Side-chain recognition between a minibinder and a cytidyltransferase-like domain

A surface that mixes hydrophobic side chains, charged residues and exposed backbone poses a double problem: a partner must cover the nonpolar parts while replacing the hydrogen bonds that the polar parts made with water. The cytidyltransferase-like domain-containing protein from unclassified Candidatus Gracilibacteria presented such a surface to a 63-residue minibinder. All structures and outcomes described here were predicted by computation, and none was checked by experiment.

Target sequence: MFENREKNMQKGKTKIFKTGMVFGTFDLFHAGHEFYICEAKKHCENLVVVVARDARVLSGKGFLPNENEDLRREKIAKFLEKKFGENPGNHAIIGDEKNIFAPIEQFSPEILFFGYDQKVPEKILSEKFPNIQTMRIGSYFPEKFKSSILRKNLEKNPEK

Starting binder sequence: SMEEYFKVFKEFFDSADSLPEDAEIDYFSAHVFLHYIKEKLGVDLTNEQYQILKKRYKELLKQ

A model of the two together, with the target as the first chain:
């Protein structure tokens, strides 16, 4: 039986997954977040954007976001509607308090999107969810933003 | 022991196919790691222990 990844690779970047998912803090929503979401949406009919709970950001990053989780989620929901129109399959949700994987279990995404500069445990994810693909979203100018320090200075210093 | 936990932490985050960052490890990956170490070693790390491991990892990468 051919794996979904093999079929998707044969069709190249024109493959449209049913449901894709991104995870993020999305604090102080800005053009970099918009680019990331738009690039992910090119690969799926429905996009679920999982906004981190304040408590998870605190425990994972060591500090609270500038905007609370409800405001962060609302900004994403408004952006999805503005950019992609009314689509009941697009969601902005707040992640689960107890189970980091609960959104994956709830929405059964075919693909997860991550940034190139994210430390992502792809091996462990593929072991836990063998039928879910992962894809890295690059910058709009990948040749100019190979160094994470450069990208950080151009995208994060004004915002973080 | 914190040394054993750091060995697991380093193994987990060294396997990522991205550049080491002064930016914080993403919250999602942090919580996947916490799930992983609990399954591997039976340990529920405190937030303080996790932040110590993360800080040590970042300092190691600067050398």
């Amino acid at each position: 039986m051919f794996e979904n990844r093999e079929k998707n690779m044969q069709k190249g970047k024109t493959k449209i997954f049913k449901t894709g998912m991104v995870f993020g803090t999305f604090d102080l929503f800005h053009a970099g977040h918009e680019f990331y979401i738009c690039e992910a949406k090119k690969h799926c009919e429905n996009l679920v954007v999982v906004v981190a709970r304040d408590a998870r950001v605190l425990s994972g990053k060591g500090f609270l976001p500038n905007e609370n989780e409800d405001l962060r989620r609302e900004k994403i929901a408004k952006f999805l509607e503005k950019k992609f129109g009314e689509n009941p399959g697009n969601h902005a949700i707040i992640g689960d308090e107890k189970n980091i994987f609960a959104p994956i279990e709830q929405f059964s995404p075919e693909i997860l999107f991550f940034g190139y500069d994210q430390k992502v445990p792809e091996k462990i994810l593929s072991e836990k969810f063998p039928n879910i693909q992962t894809m890295r979203i690059g910058s709009y100018f990948p040749e100019k933003f190979k160094s994470s320090i450069l990208r950080k200075n151009l995208e994060k210093n004004p915002e973080k | 022991s914190m040394e054993e936990y750091f060995k697991v932490f380093k193994e987990f985050f060294d396997s990522a196919d991205s550049l080491p960052e002064d930016a914080e490890i993403d919250y999602f990956s942090a919580h996947v790691f916490l799930h992983y170490i609990k399954e591997k070693l039976g340990v529920d790390l405190t937030n303080e222990q996790y932040q110590i491991l993360k800080k040590r990892y970042k300092e190691l990468l600067k050398q």

In the starting model, the binder's second helix set Tyr27 against target Phe23, Gly24, Ala52 and Arg56, and Phe28 against target Phe23, Ile100, Phe114 and Leu125. The first helix and the following loop lay along target residues 118 to 124, while the third helix met target Ser59, Gly60 and Gly62. This design served as the first lead, and each step mutated the current lead.

In the first step, incorporating Ser29→Asp, His31→Asn and Asn47→Asp was predicted to reduce affinity sharply. Ser29 had hydrogen-bonded to the backbone of target Lys119, His31 had bonded to target Arg56 and Ser59, and Asn47 had rested on that serine. The variant could not be placed reliably, and no single mutation could be blamed.

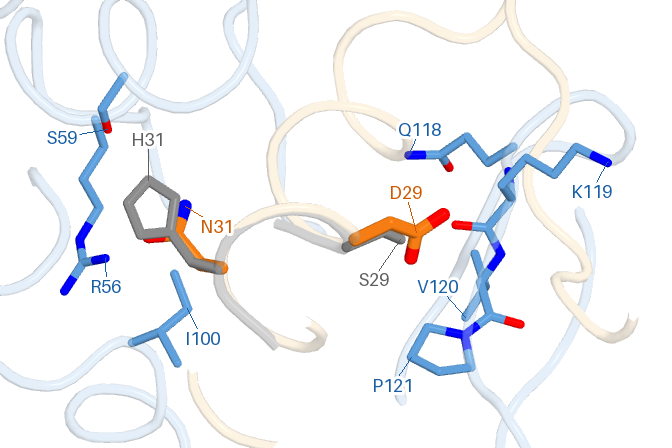
His31→Asn and Ser29→Asp overlaid on the earlier pose, with old side chains gray, new ones orange, and target residues, including Arg56, Ser59 and Lys119, blue. These views use one predicted model apiece and draw its polar contacts as dashes; only those that persist from model to model count as bonds in the text.

The Leu34→Arg variant's computed affinity was far lower than that of the current lead. Leu34, in the second helix, had made no consistent contact with the target, so contacts did not explain the loss of a convincing pose. The leucine may have supported the binder's own fold.

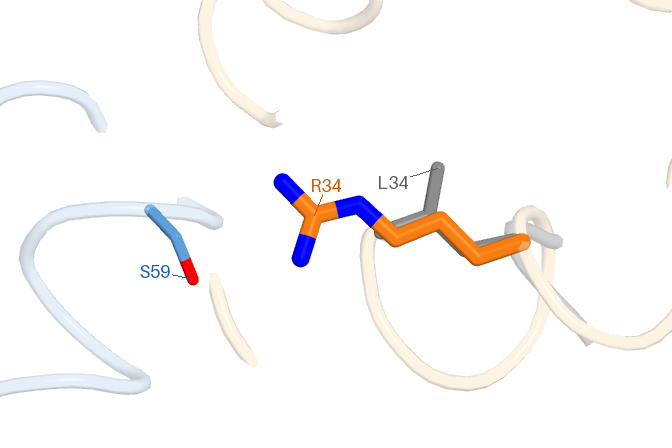
Leu34→Arg overlaid on the earlier pose near target Ser59.

Against the current lead, Phe13→Lys in the first helix lost heavily on predicted binding. The ring had lain against target Lys119, and the variant had no dependable placement. A second positive charge beside that lysine plausibly replaced packing with repulsion.

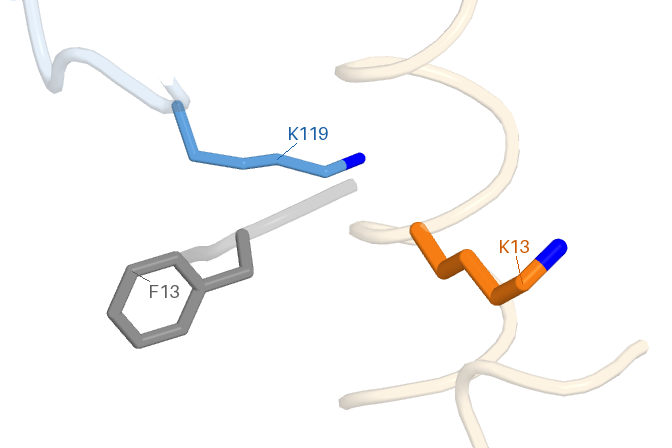
Phe13→Lys overlaid on the earlier pose beside target Lys119.

Ser18→Thr, Glu21→Asn and His31→Tyr left the binder's modelled hold much looser and its position uncertain. The two loop residues had made little or no contact, whereas His31 had fitted against target Arg56 and Ile100. The larger tyrosine may have crowded that site, although it was not tested alone.

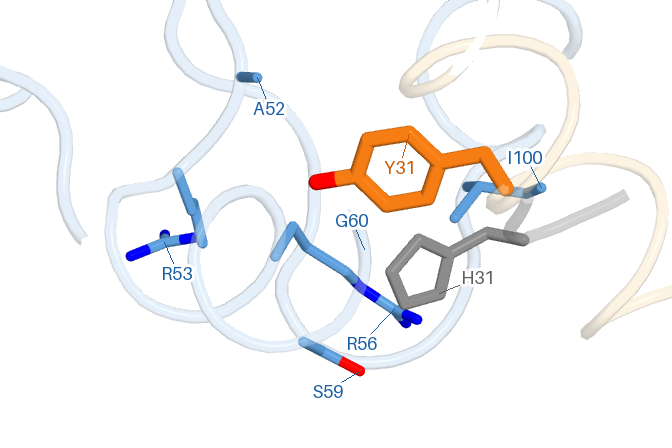
His31→Tyr among target Arg56, Ser59 and Ile100.

Under Ser29→Leu, predicted affinity moved steeply downward, and no trustworthy complex emerged. A leucine side chain cannot reproduce the hydroxyl's bond to the backbone of target Lys119, and its bulk probably suited such a close approach poorly.

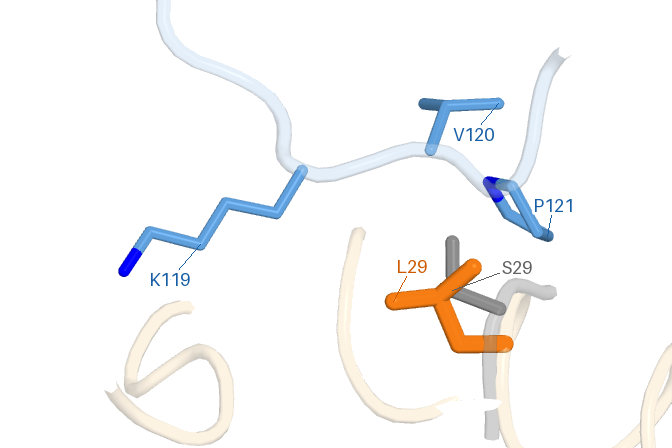
Ser29→Leu beside target Lys119, Val120 and Pro121.

The next step combined Leu19→Glu, Pro20→Gly and His31→Asn, and its computed effect was favorable for binding. Leu19 had only grazed target Lys119, and Pro20 had made no lasting contact. Both new loop residues formed backbone-to-backbone hydrogen bonds with target Tyr116, against which Glu19 also packed. Removing proline frees a backbone NH and relaxes the chain, which may have allowed this pairing. Asn31 kept a bond to target Arg56 but lacked the one to Ser59. The three mutations were carried forward together, their individual shares unknown.

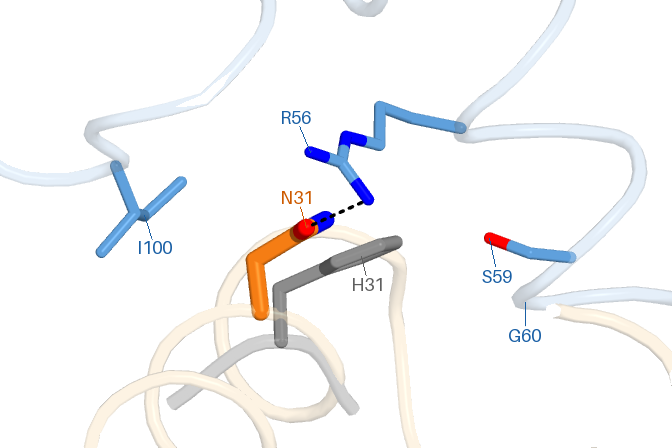
His31→Asn among target Arg56, Ser59, Gly60 and Ile100.

Incorporating Asp17→Asn, Asp22→His and Asp26→His in the loop was expected to reduce affinity. Asn17 replaced a like-charge encounter with target Glu122 by a hydrogen bond, but His22 lost a faint contact with target Asp117. His26 gained packing against target Phe23 while giving up the hydrogen bond to target Gln118. The losses apparently outweighed the gains.

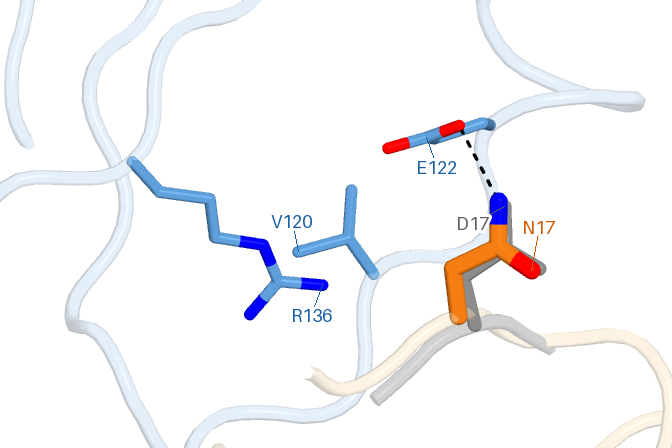
Asp17→Asn beside target Val120, Glu122 and Arg136.

The Val32→Thr variant's predicted affinity was far below the current lead's, and its pose was unresolved. From the second helix, Val32 had nestled among target Ile100, Phe101 and Pro121. Threonine has nearly the same shape, so the likely penalty was burial of a hydroxyl among nonpolar groups.

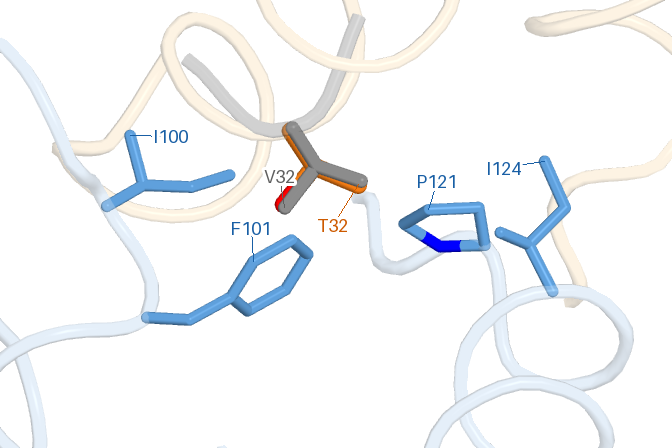
Val32→Thr among target Ile100, Phe101, Pro121 and Ile124.

Against the current lead, Asp17→Glu, Ile25→Val and Ser29→Asn lost badly on computed binding, giving no reliable pose. Glutamate preserved the negative charge that had lain near target Glu122, and Ile25 had merely brushed target Lys119. Disruption of the Ser29 hydrogen bond was a plausible cause, consistent with both earlier replacements there, but was not isolated.

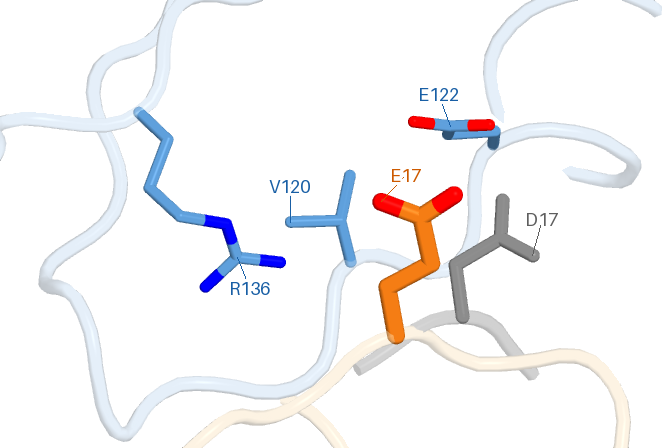
Asp17→Glu beside target Val120, Glu122 and Arg136.

Asp17→Tyr left the predicted hold much looser, with no settled arrangement of the partners. The backbone of Asp17 had bonded to target Val120 and Arg136. Removing its charge was evidently not enough, and a rigid aromatic ring may have disturbed that loop geometry.

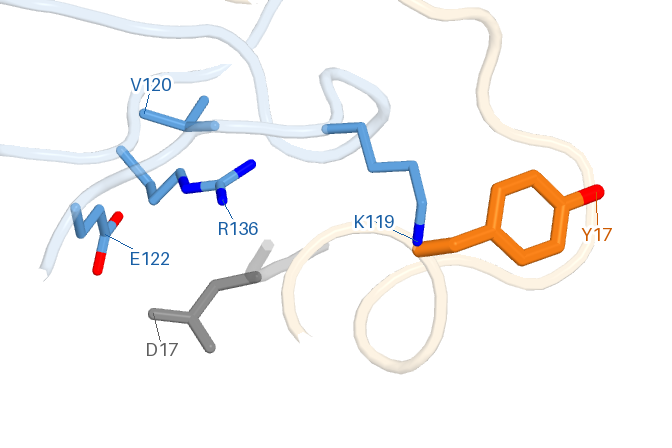
Asp17→Tyr overlaid on the earlier pose near target Val120, Glu122 and Arg136.

Under Ala16→Ser, modelled affinity hardly moved. The loop residue still leaned on target Lys119 and added a hydrogen bond to the backbone of target Val120. Binder Asp17, however, traded its own bond to Val120 for one to target Glu122, and binder Phe13 lost a backbone bond to Lys119. The exchanges seemed to cancel, and alanine was retained.

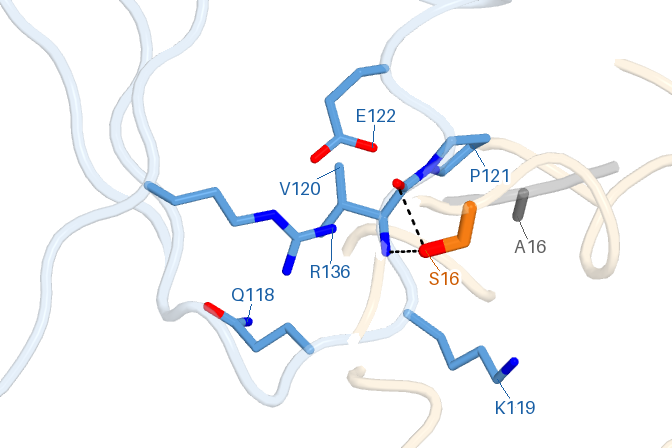
Ala16→Ser beside target Lys119, Val120 and Glu122.

For Asn47→Asp in the third helix, the predicted effect was favorable for binding. Asparagine had simply rested against target Ser59, whereas aspartate kept that contact and added a hydrogen bond. A carboxylate is a good acceptor for a hydroxyl, which probably explained the gain. The mutation was kept, despite having belonged to the unsuccessful first combination.

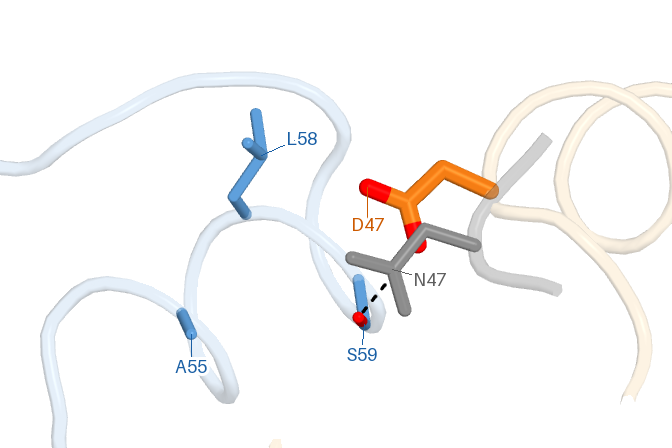
Asn47→Asp near target Ala55, Leu58 and Ser59.

Introducing Asp17→Ile, Glu19→Tyr and Asp26→Trp was predicted to reduce affinity greatly. These loop positions had engaged target Val120, Tyr116 and Gln118, respectively. Three bulky, less polar side chains may have distorted the loop, but without a credible pose their effects could not be traced.

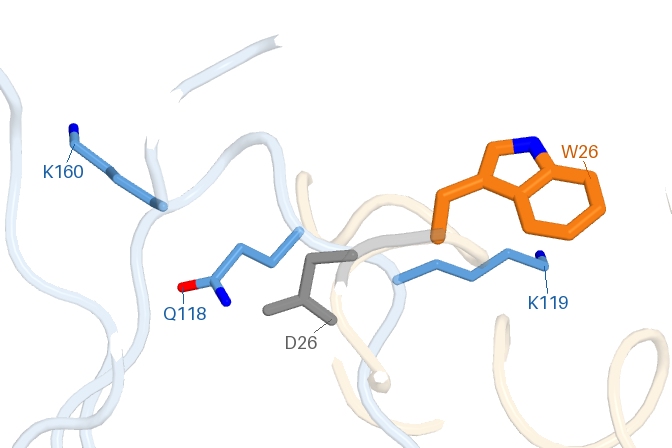
Asp26→Trp overlaid on the earlier pose near target Gln118, Lys119 and Lys160.

The His35→Gln variant's computed affinity was higher than the current lead's. Histidine, in the second helix, had only packed against target Phe101. Glutamine preserved this contact and added hydrogen bonds to target Asn99 and the backbone of Ile100. Its flexible amide apparently reached partners that the ring could not, and it was carried forward.

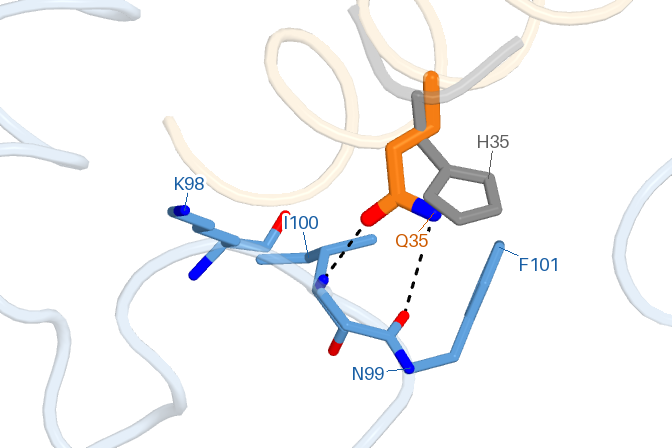
His35→Gln beside target Asn99, Ile100 and Phe101.

Against the current lead, Asp17→Arg, Tyr36→Trp and Tyr50→Phe won on predicted binding. Arg17 retained the backbone bonds to target Val120 and Arg136 and removed the like-charge pairing with Glu122, although no salt bridge was seen. Trp36 in the second helix still met target Ile124, and Phe50 in the third still covered target Gly60. Binder Ala23 and Tyr57 also picked up contacts with target Lys119. Charge relief and a broader aromatic surface may both have helped, and all three mutations were kept.

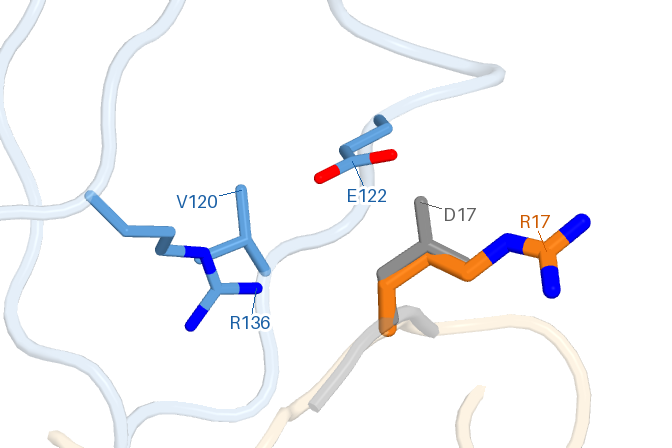
Asp17→Arg beside target Val120, Glu122 and Arg136.

Phe13→Ile left the modelled hold looser. Isoleucine touched target Lys119 but lacked the backbone hydrogen bond that Phe13 had made to it. Further away, binder Glu24 lost its backbone pairing with target Asp117 and Lys119, and binder Gln51 its bond to target Gly60. The ring may therefore have helped to position neighboring parts of the binder.

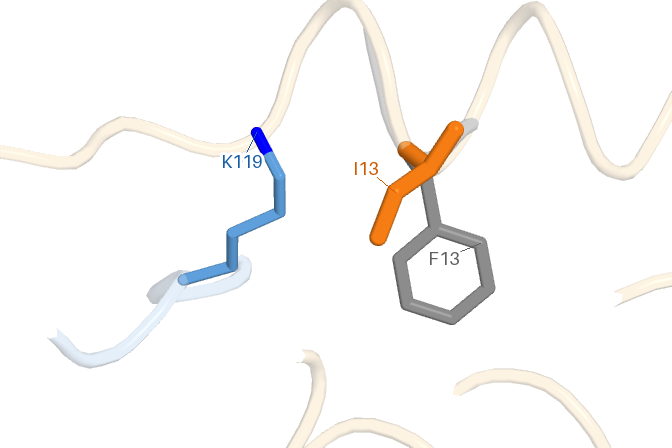
Phe13→Ile beside target Lys119.

Under Gln35→Pro, expected affinity fell steeply and the pose became indeterminate. Proline could not supply glutamine's bonds to target Asn99 and Ile100 and, lacking a backbone NH, probably disrupted the second helix as well.

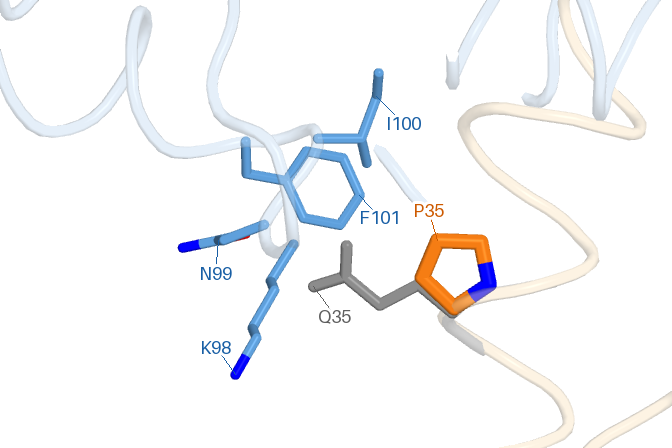
Gln35→Pro overlaid on the earlier pose near target Asn99, Ile100 and Phe101.

For Phe12→Leu in the first helix, the computed effect was unfavorable for binding. Phenylalanine had spanned target Pro121 and Ile124, whereas leucine reached only Ile124. Binder Phe13 and Gln35 gained some packing, but binder Arg17 lost its contacts with target Val120, Glu122 and Arg136, suggesting that the smaller side chain let the loop shift.

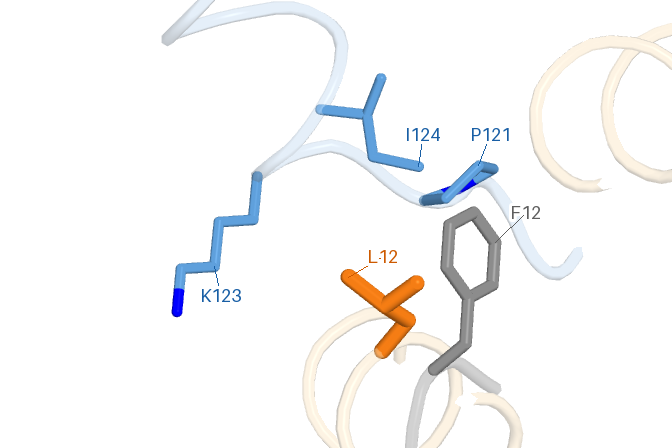
Phe12→Leu near target Pro121, Lys123 and Ile124.

The best design overall thus carried Asp17→Arg, Leu19→Glu, Pro20→Gly, His31→Asn, His35→Gln, Tyr36→Trp, Asn47→Asp and Tyr50→Phe. Its interface was modelled with confidence, and its predicted binding was far better than that of the starting design.

Final binder sequence: SMEEYFKVFKEFFDSARSEGEDAEIDYFSANVFLQWIKEKLGVDLTDEQFQILKKRYKELLKQ

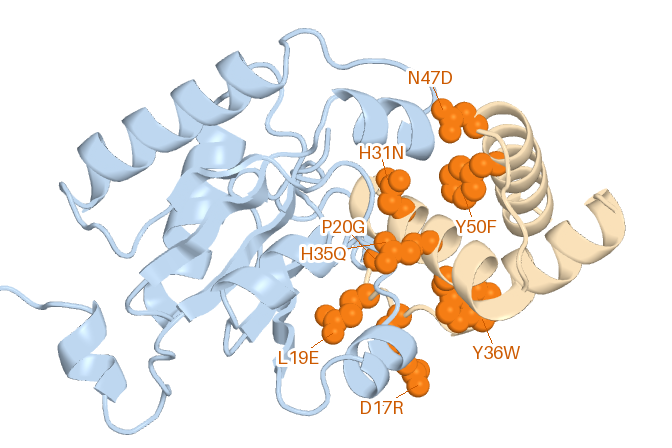
The final complex, with the target pale blue, the binder pale orange and the side chains that differ from the start as orange spheres.

Taken together, the predictions favored a nonpolar center built from binder Tyr27, Phe28 and Val32, although the first two were never varied. Beside it they preferred phenylalanine at binder positions 12 and 13 and accommodated aromatic rings at 36 and 50. The polar contacts called for side chains of suitable reach: Ser29 for the backbone of target Lys119, Asn31 for target Arg56, Gln35 for target Asn99 and Ile100, Asp47 for target Ser59, and probably Asp26 for target Gln118.

They also favored a binder loop able to pair its backbone with target residues 116 to 120, as it did through Arg17, Glu19, Gly20 and Glu24. They argued against threonine at binder position 32, a larger residue at 29, lysine at 13, tyrosine at 17, arginine at 34 and proline at 35, and, less certainly, against a bulkier ring at 31.